Client: The target is a bacterial DUF4375 domain-containing protein: MDVLNLAELLLSPDEKNELHNSMELLEQSDHSAFYEKNQSIIQSILFLETLEEFLDFSKENELDAECFCAAFLCAHGYGIQIGGYEDDLTHTLTEFFHTQGIKYPEISEIVHREKIYTDCSDYDNFKKSMTAINQVLDSHGMRLIVLEDYIYCDCEYTVLRVDKTLAENVLSTWSSDNFEIYL
The starting minibinder is: SIEELRARLEMAEDQLEQLKESPERFLERRAARGRDDEERAARYLRRNRSFSDFVRDRIDRLREELA

In silico complex, binder last:
């Protein structure tokens, strides 16, 4: 399993075409065309703000296609990338869930009770946070999937919100060293 | 402008600091979860090292321009 297979399940037909076209540009090393289509994503994951900077990066580096895919999913509203030093995880997740139409008073109560205000770099706190949030999301037919490998440096987690049915199918049929669902 | 170069240098320095710290946390999380796919861990570490080298080179060039 890889993040590309997850994108095939989550993305609309138009979004899939955009992803596949961008991946083809990477395979062809058409870095100028790739940057033109994806400059916001490149800025968010590499902190490169100009074509010249991306071309310099591309001289000695190859953008990881799976990292791009994870960021692409987040750019289209399917998730969020969280830094290791995120000291207001509650605010970040509440803003994300607000765009998803989720009632965040329930999530805010869980976060306060579990003291999820703490630094995400503490893995025990992150795990407790994700577990507590998934308990709330269960009543709304949803789950968070956490990806831990598909980042460069400014983030340590990619968190995707998916339908509960999809999450259960992924757990039962996919073997992956790169994701976790905290229940 | 000098102000723009200074801002870019600060961004790159912050980015390098994050790159230095990320591998330890990544490996700690994998150990805590009992993950043992060594090839996957090696891919992450190679990517982190390669990108760190790129950022380090950018910092050096920015410092030379500001000097």
């Amino acid at each position: 399993m890889d993040v590309l297979n997850l994108a095939e399940l989550l993305l609309s037909p138009d979004e899939k075409n955009e992803l596949h076209n961008s991946m083809e540009l990477l395979e062809q090393s058409d870095h100028s065309a790739f940057y033109e289509k994806n400059q916001s994503i490149i800025q968010s994951i590499l902190f490169l703000e100009t074509l010249e900077e991306f071309l310099d990066f591309s001289k000695e580096n190859e953008l990881d296609a799976e990292c791009f895919c994870a960021a692409f999913l987040c750019a289209h509203g399917y998730g969020i990338q969280i830094g290791g030093y995120e000291d207001d995880l509650t605010h970040t997740l509440t803003e994300f869930f607000h765009t998803q139409g989720i009632k965040y008073p329930e999530i805010s109560e869980i976060v306060h009770r579990e003291k999820i205000y703490t630094d995400c770099s503490d893995y025990d706190n992150f795990k407790k946070s994700m577990t507590a949030i998934n308990q709330v999301l269960d009543s709304h037919g949803m789950r968070l999937i956490v990806l831990e490998d598909y980042i460069y440096c400014d983030c340590e987690y990619t968190v995707l919100r998916v339908d509960k049915t999809l999450a259960e199918n992924v757990l039962s049929t996919w073997s992956s060293d790169n994701f976790e669902i905290y229940l | 402008s000098i102000e723009e170069l200074r801002a870019r240098l600060e961004m790159a320095e912050d980015q390098l600091e994050q790159l230095k710290e990320s591998p330890e946390r990544f490996l700690e999380r994998r150990a805590a979860r009992g993950r043992d796919d060594e090839e996957r861990a090696a891919r992450y570490l190679r990517r982190n090292r390669s990108f760190s080298d790129f950022v380090r080179d950018r910092i050096d060039r920015l410092r030379e321009e500001l000097a």

Consultant: The structures and binding effects here are predictions, so experiments might show something different.

Client: How would binding shift if the binder took on E21→I + R25→L?

Consultant: It would probably stay about the same, so the starting design is kept. Both old side chains hydrogen-bond to target Y85, and R25 forms a salt bridge with target E156. I21 makes no lasting contact and L25 only grazes Y85, which suggests those polar links are dispensable here or offset elsewhere.

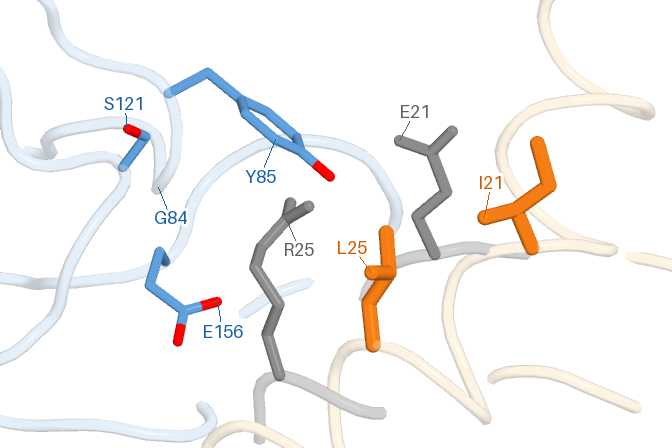
E21→I + R25→L near target Y85 and E156, with old side chains gray, new ones orange and target residues blue. Each close-up shows one of several predicted models, with close polar atoms joined by dashes; a bond that most other predictions lack is treated as absent in the text.

Client: What does Y44→Q + R58→M do to affinity?

Consultant: It raises predicted affinity, making this the best design so far. Y44 hardly reaches target D149, whereas Q44 rests against it and hydrogen-bonds to its backbone. M58 lies against target E53, giving up arginine's salt bridge. Glutamine's flexible amide may suit that loop better than a bulky ring, though either replacement could be responsible.

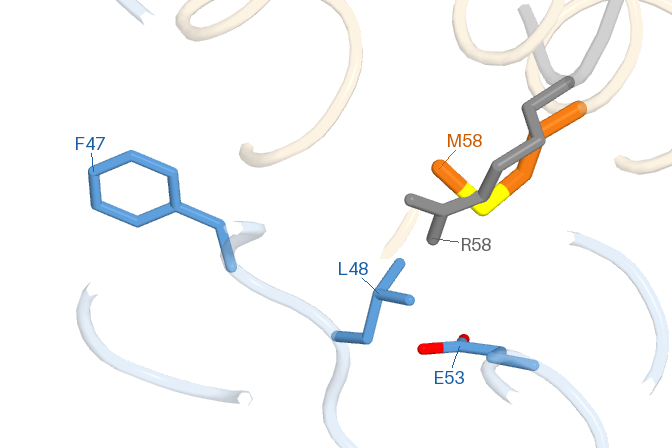
R58→M near target F47, L48 and E53.

Client: Is binding worse or better with R8→K + R33→K + R47→K + F51→H?

Consultant: Worse, by prediction. The binder shifts, and although H51 gains a hydrogen bond to the target's Y152 backbone, K8, K33 and K47 lose theirs to target F47, Y157 and D149, respectively. Lysine keeps arginine's charge but has fewer hydrogen-bond donors, which may matter at some of these sites.

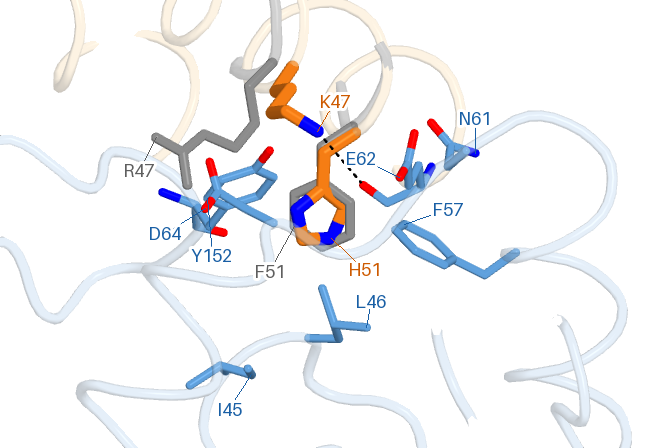
F51→H + R47→K near target L46, F57 and Y152.

Client: Is R29→I + Q44→R + N48→A + F54→M likely to gain or lose affinity?

Consultant: Likely to lose a great deal. In the best design so far, R29 touches target C120, Q44 bonds to target D149, and F54 nestles against target L48, D56 and F57, while N48 has no stable partner. The new design cannot be placed reliably, so its contacts offer no explanation.

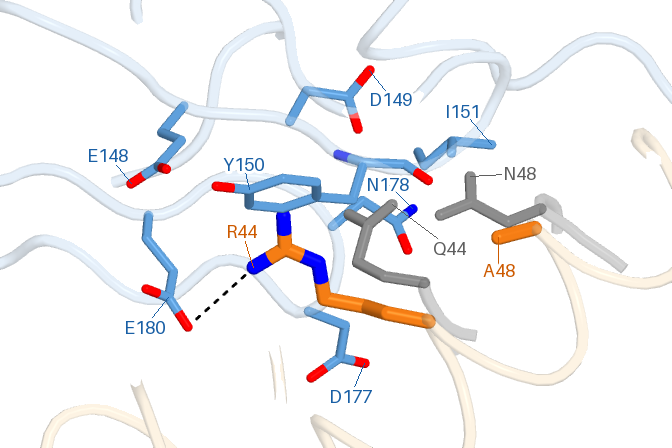
Q44→R + N48→A near target D149, Y150 and I151.

Client: How would binding respond to Q15→F + E21→G + R33→K + D37→P?

Consultant: It would likely weaken sharply. F15 still meets target F47 but loses glutamine's hydrogen bond to the target's L46 backbone. K33 loses the salt bridge to target E148, and P37, lacking a backbone NH, lets go of target D177. These losses may outweigh any relief from removing E21's charge beside target D154.

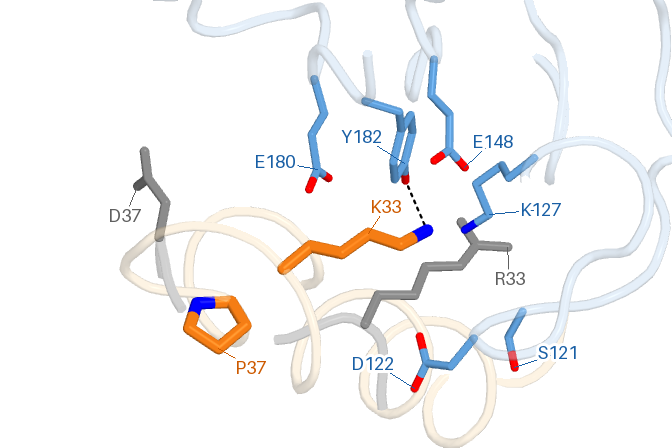
R33→K + D37→P near target E148 and E180, with the old binder laid onto the new pose.

Client: What happens to affinity with R8→K + R30→N + R35→F + R47→S?

Consultant: Predicted affinity drops steeply, and no dependable bound arrangement emerges. Beforehand, R30 pairs with target D149 and D177, R35 pairs with target E148 and E180, and R8 and R47 bond to the target's backbone. Removing so much positive charge opposite an acidic surface is a plausible cause.

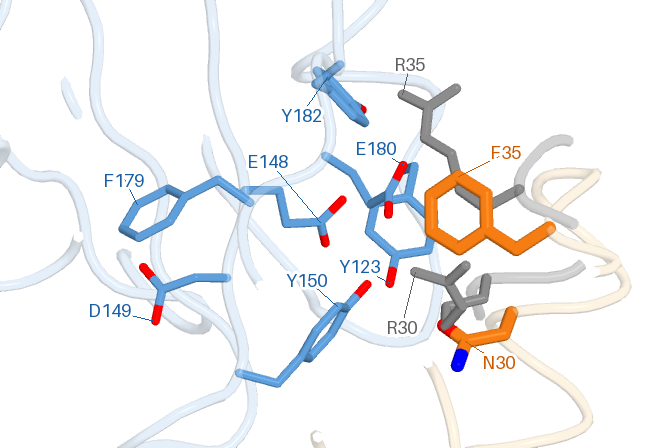
R35→F + R30→N near target E148, D149 and E180.

Client: Is binding better or worse with R8→L + R29→K + R47→F + F51→Y?

Consultant: It is computed to be far worse. L8 loses the salt bridge to target E53, and the binder's new F47 cannot hydrogen-bond to target D149. In the shifted complex, K29 pairs with target E148 and Y51 bonds to the target's F47 backbone, apparently without compensating.

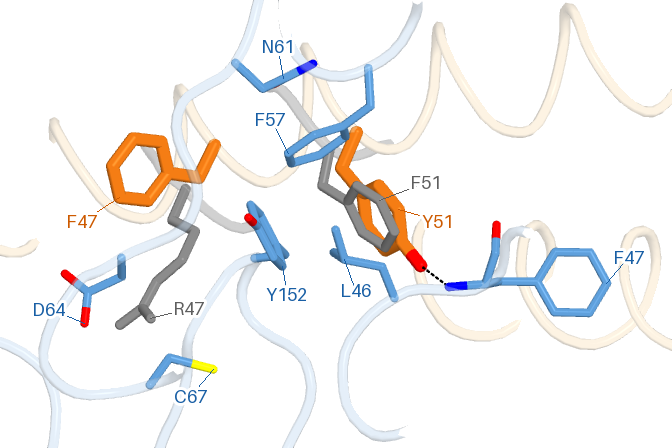
F51→Y + R47→F near target L46, F47 and Y152.

Client: Would F26→I + D36→K + R40→Y + R47→W gain or lose affinity?

Consultant: It would probably lose heavily. K36 drops the loop's backbone hydrogen bond to target D177, and W47 lies against target I151 and Y152 without arginine's bond to target D149. Y40 trades a bond to target S176 for others nearby, while position 26 stays out of steady contact. The lost polar links may matter more than the added aromatic surface.

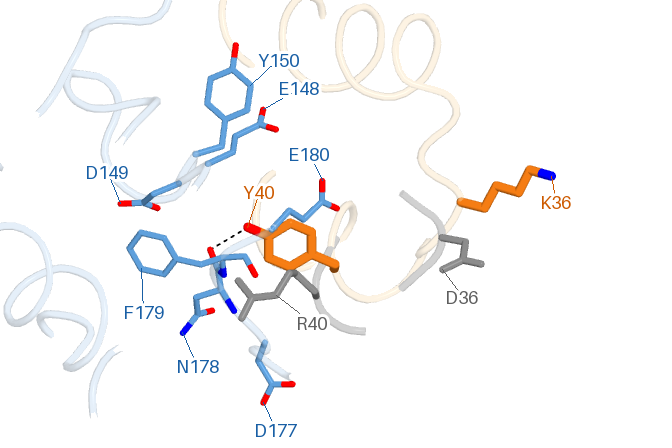
R40→Y + D36→K near target D177, N178 and F179.

Client: How would binding change with Q18→S + D37→S + N48→H + F51→H?

Consultant: It would likely weaken greatly. Q18 and N48 make little contact beforehand, whereas D37 holds target D177 and F51 sits among target L46, F57 and Y152. With no trustworthy placement for this design, the cause remains unclear.

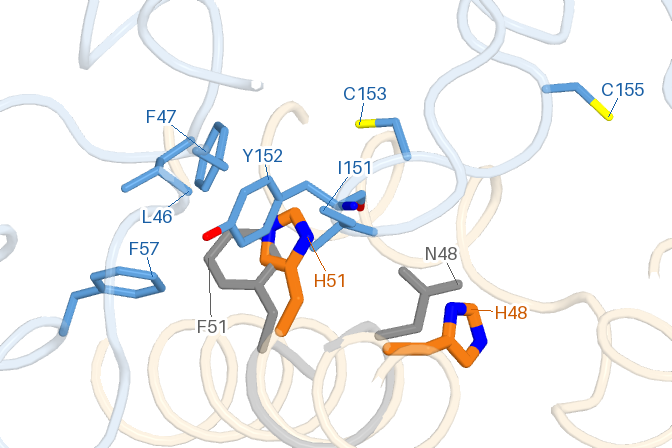
F51→H + N48→H near target L46, I151 and Y152.

Client: What does R8→K + R35→T + S50→G + F51→H do to affinity?

Consultant: It raises modelled affinity, so this becomes the best design so far. K8 forms salt bridges with target E49 and E53. H51 leaves target F57 and Y152 for F47 and C153, bonding to the F47 backbone. T35 gives up arginine's salt bridges, and G50 loses a hydrogen bond to target N61.

The binder also shifts, bringing its M11 and A12 against target F47, and covering that ring may explain the gain. Since R8→K and F51→H also appear in poorer designs, the benefit seems to depend on the combination.

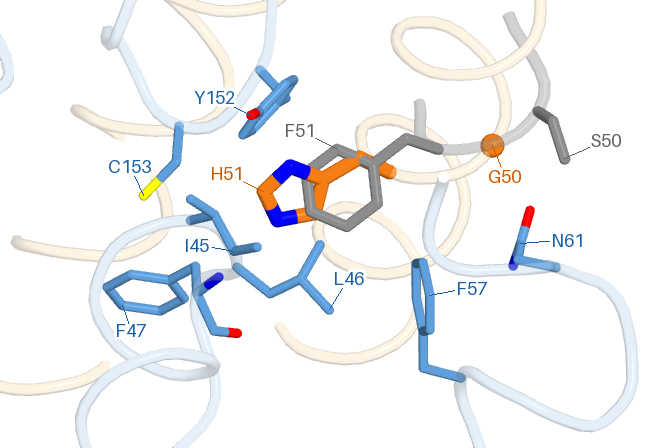
F51→H + S50→G near target F47, N61 and C153.

Client: Is binding worse or better with M11→R + R33→K?

Consultant: Worse, according to the prediction. R11 still touches target F47. K33 keeps the salt bridge to target E148 and adds one to E180, but loses the links to target D149 and D177. Binder H51 and V55 also stop resting against target F47, so either patch could account for the decline.

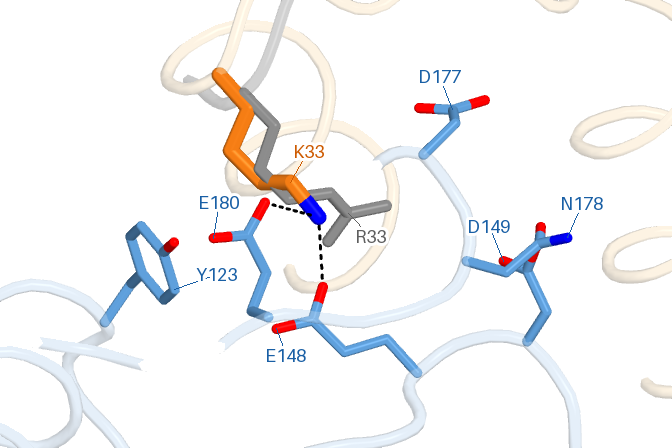
R33→K near target E148, D149, D177 and E180.

Client: Is S22→A + F26→R likely to gain or lose affinity?

Consultant: Likely to lose it. A22 lacks the hydroxyl that bonds to target E156. F26 now lies against target D149 and I151, whereas R26 merely brushes I151. Extra positive charge does not appear to replace a close fit, even on this acidic surface.

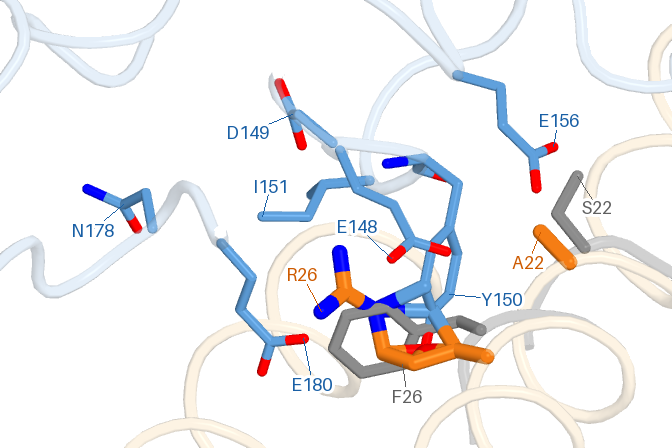
F26→R + S22→A near target D149, I151 and E156.

Client: How would binding shift with M11→F + F26→L + H51→I + M58→N?

Consultant: It would probably weaken severely. F11 and N58 lose touch with target F47, and L26 with target D149 and I151. I51 meets target L46 and Y152, but its side chain cannot hydrogen-bond to the target's F47 backbone. Binder K8 loses its salt bridges too, suggesting that the grip around that loop unravels.

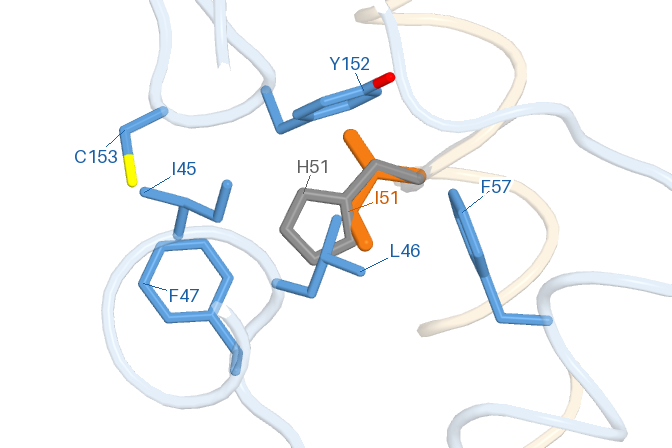
H51→I near target L46, F47 and Y152.

Client: What is the effect of N48→W + V55→L on affinity?

Consultant: A large predicted reduction. N48 fits against target I151, while W48 only skims it and target Y150. L55 preserves valine's contact with target F47. Several contacts from the binder's first helix disappear, so the added bulk may disturb how the helices sit.

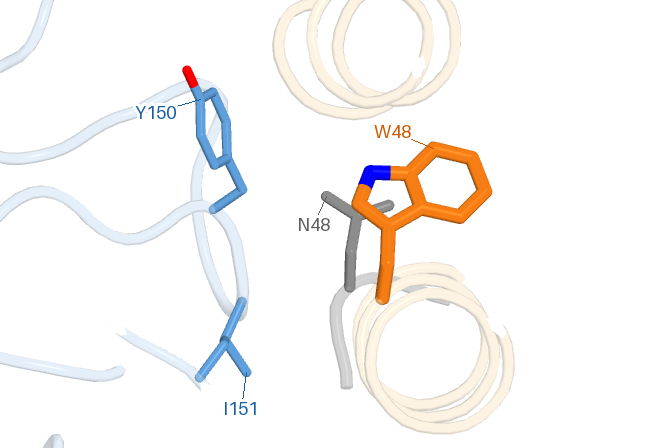
N48→W near target Y150 and I151.

Client: Does binding get worse or better with Q15→L + D37→S?

Consultant: It is expected to get much worse. L15 keeps contact with target F47 and adds C153, but binder M11 and A12 come away from that ring. S37 loses the backbone hydrogen bond to target D177. Removing the like-charge pairing there apparently fails to make up for these losses.

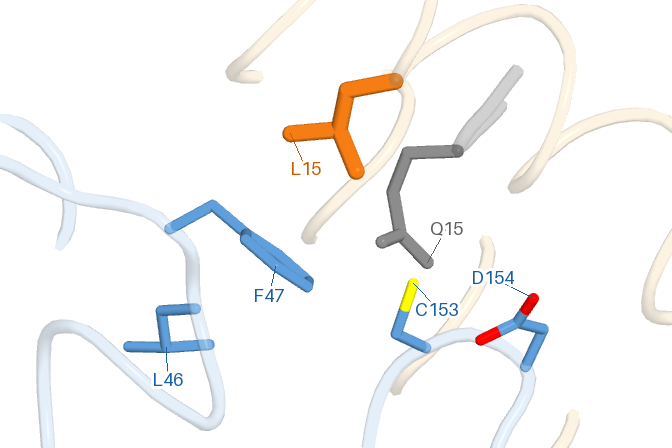
Q15→L near target F47 and C153.

Client: Would A12→L + S22→F + R40→S + H51→N gain or lose affinity?

Consultant: It would likely lose a lot. The replacements alter A12 and H51, both against target F47, and remove the side chains that bond to target E156 and E66. Crowding at positions 12 and 22 is conceivable, but the complex is too uncertain to show new contacts.

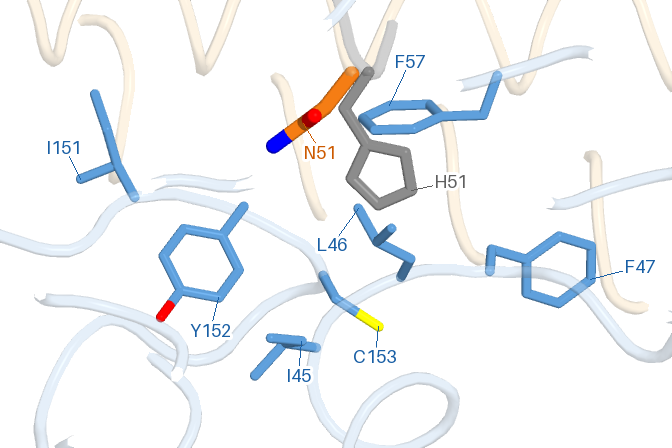
H51→N near target L46, F47 and C153, with the variant laid onto the earlier design's pose.

Client: Which design is best overall?

Consultant: The predictions favor the one carrying R8→K + R35→T + Y44→Q + S50→G + F51→H + R58→M, whose interface is modelled with confidence: SIEELRAKLEMAEDQLEQLKESPERFLERRAARGTDDEERAARQLRRNRGHSDFVRDMIDRLREELA

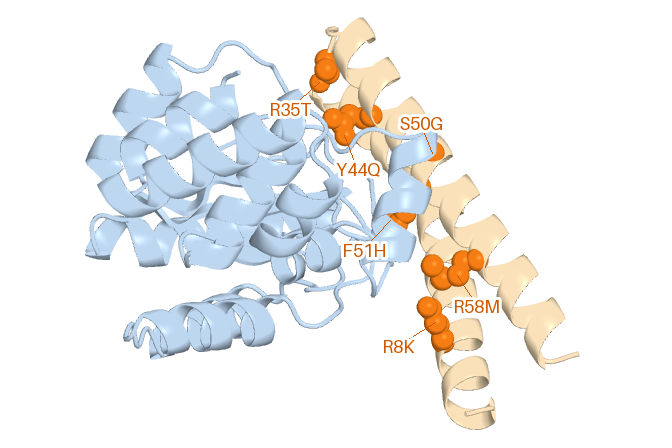
The whole final complex, with the target pale blue, the binder pale orange and side chains that differ from the start as orange spheres.

Client: What does this target want from a binder?

Consultant: The predictions favor surrounding target F47 with nonpolar M11, A12, V55 and M58, together with Q15 and an H51 that bonds to its backbone. Nearby, the binder's aromatic F54 covers target L48 and F57, and positive K8 pairs with target E49 and E53.

Across the other acidic patches, they favor binder arginines at 29, 33, 40 and 47, facing target E156, E148, E66 and D64, respectively. Binder F26 and the amides Q44 and N48 fit around target D149 and I151, small polar S22 bonds to target E156, and the backbone of binder D36 and D37 holds target D177.

Designs fare worse when they put lysine at 33, place a hydrophobic residue at 15, add bulk at 48, or replace binder F26, D37, R40 or R47. Those replacements always come with others, so they are patterns to avoid rather than proven individual causes.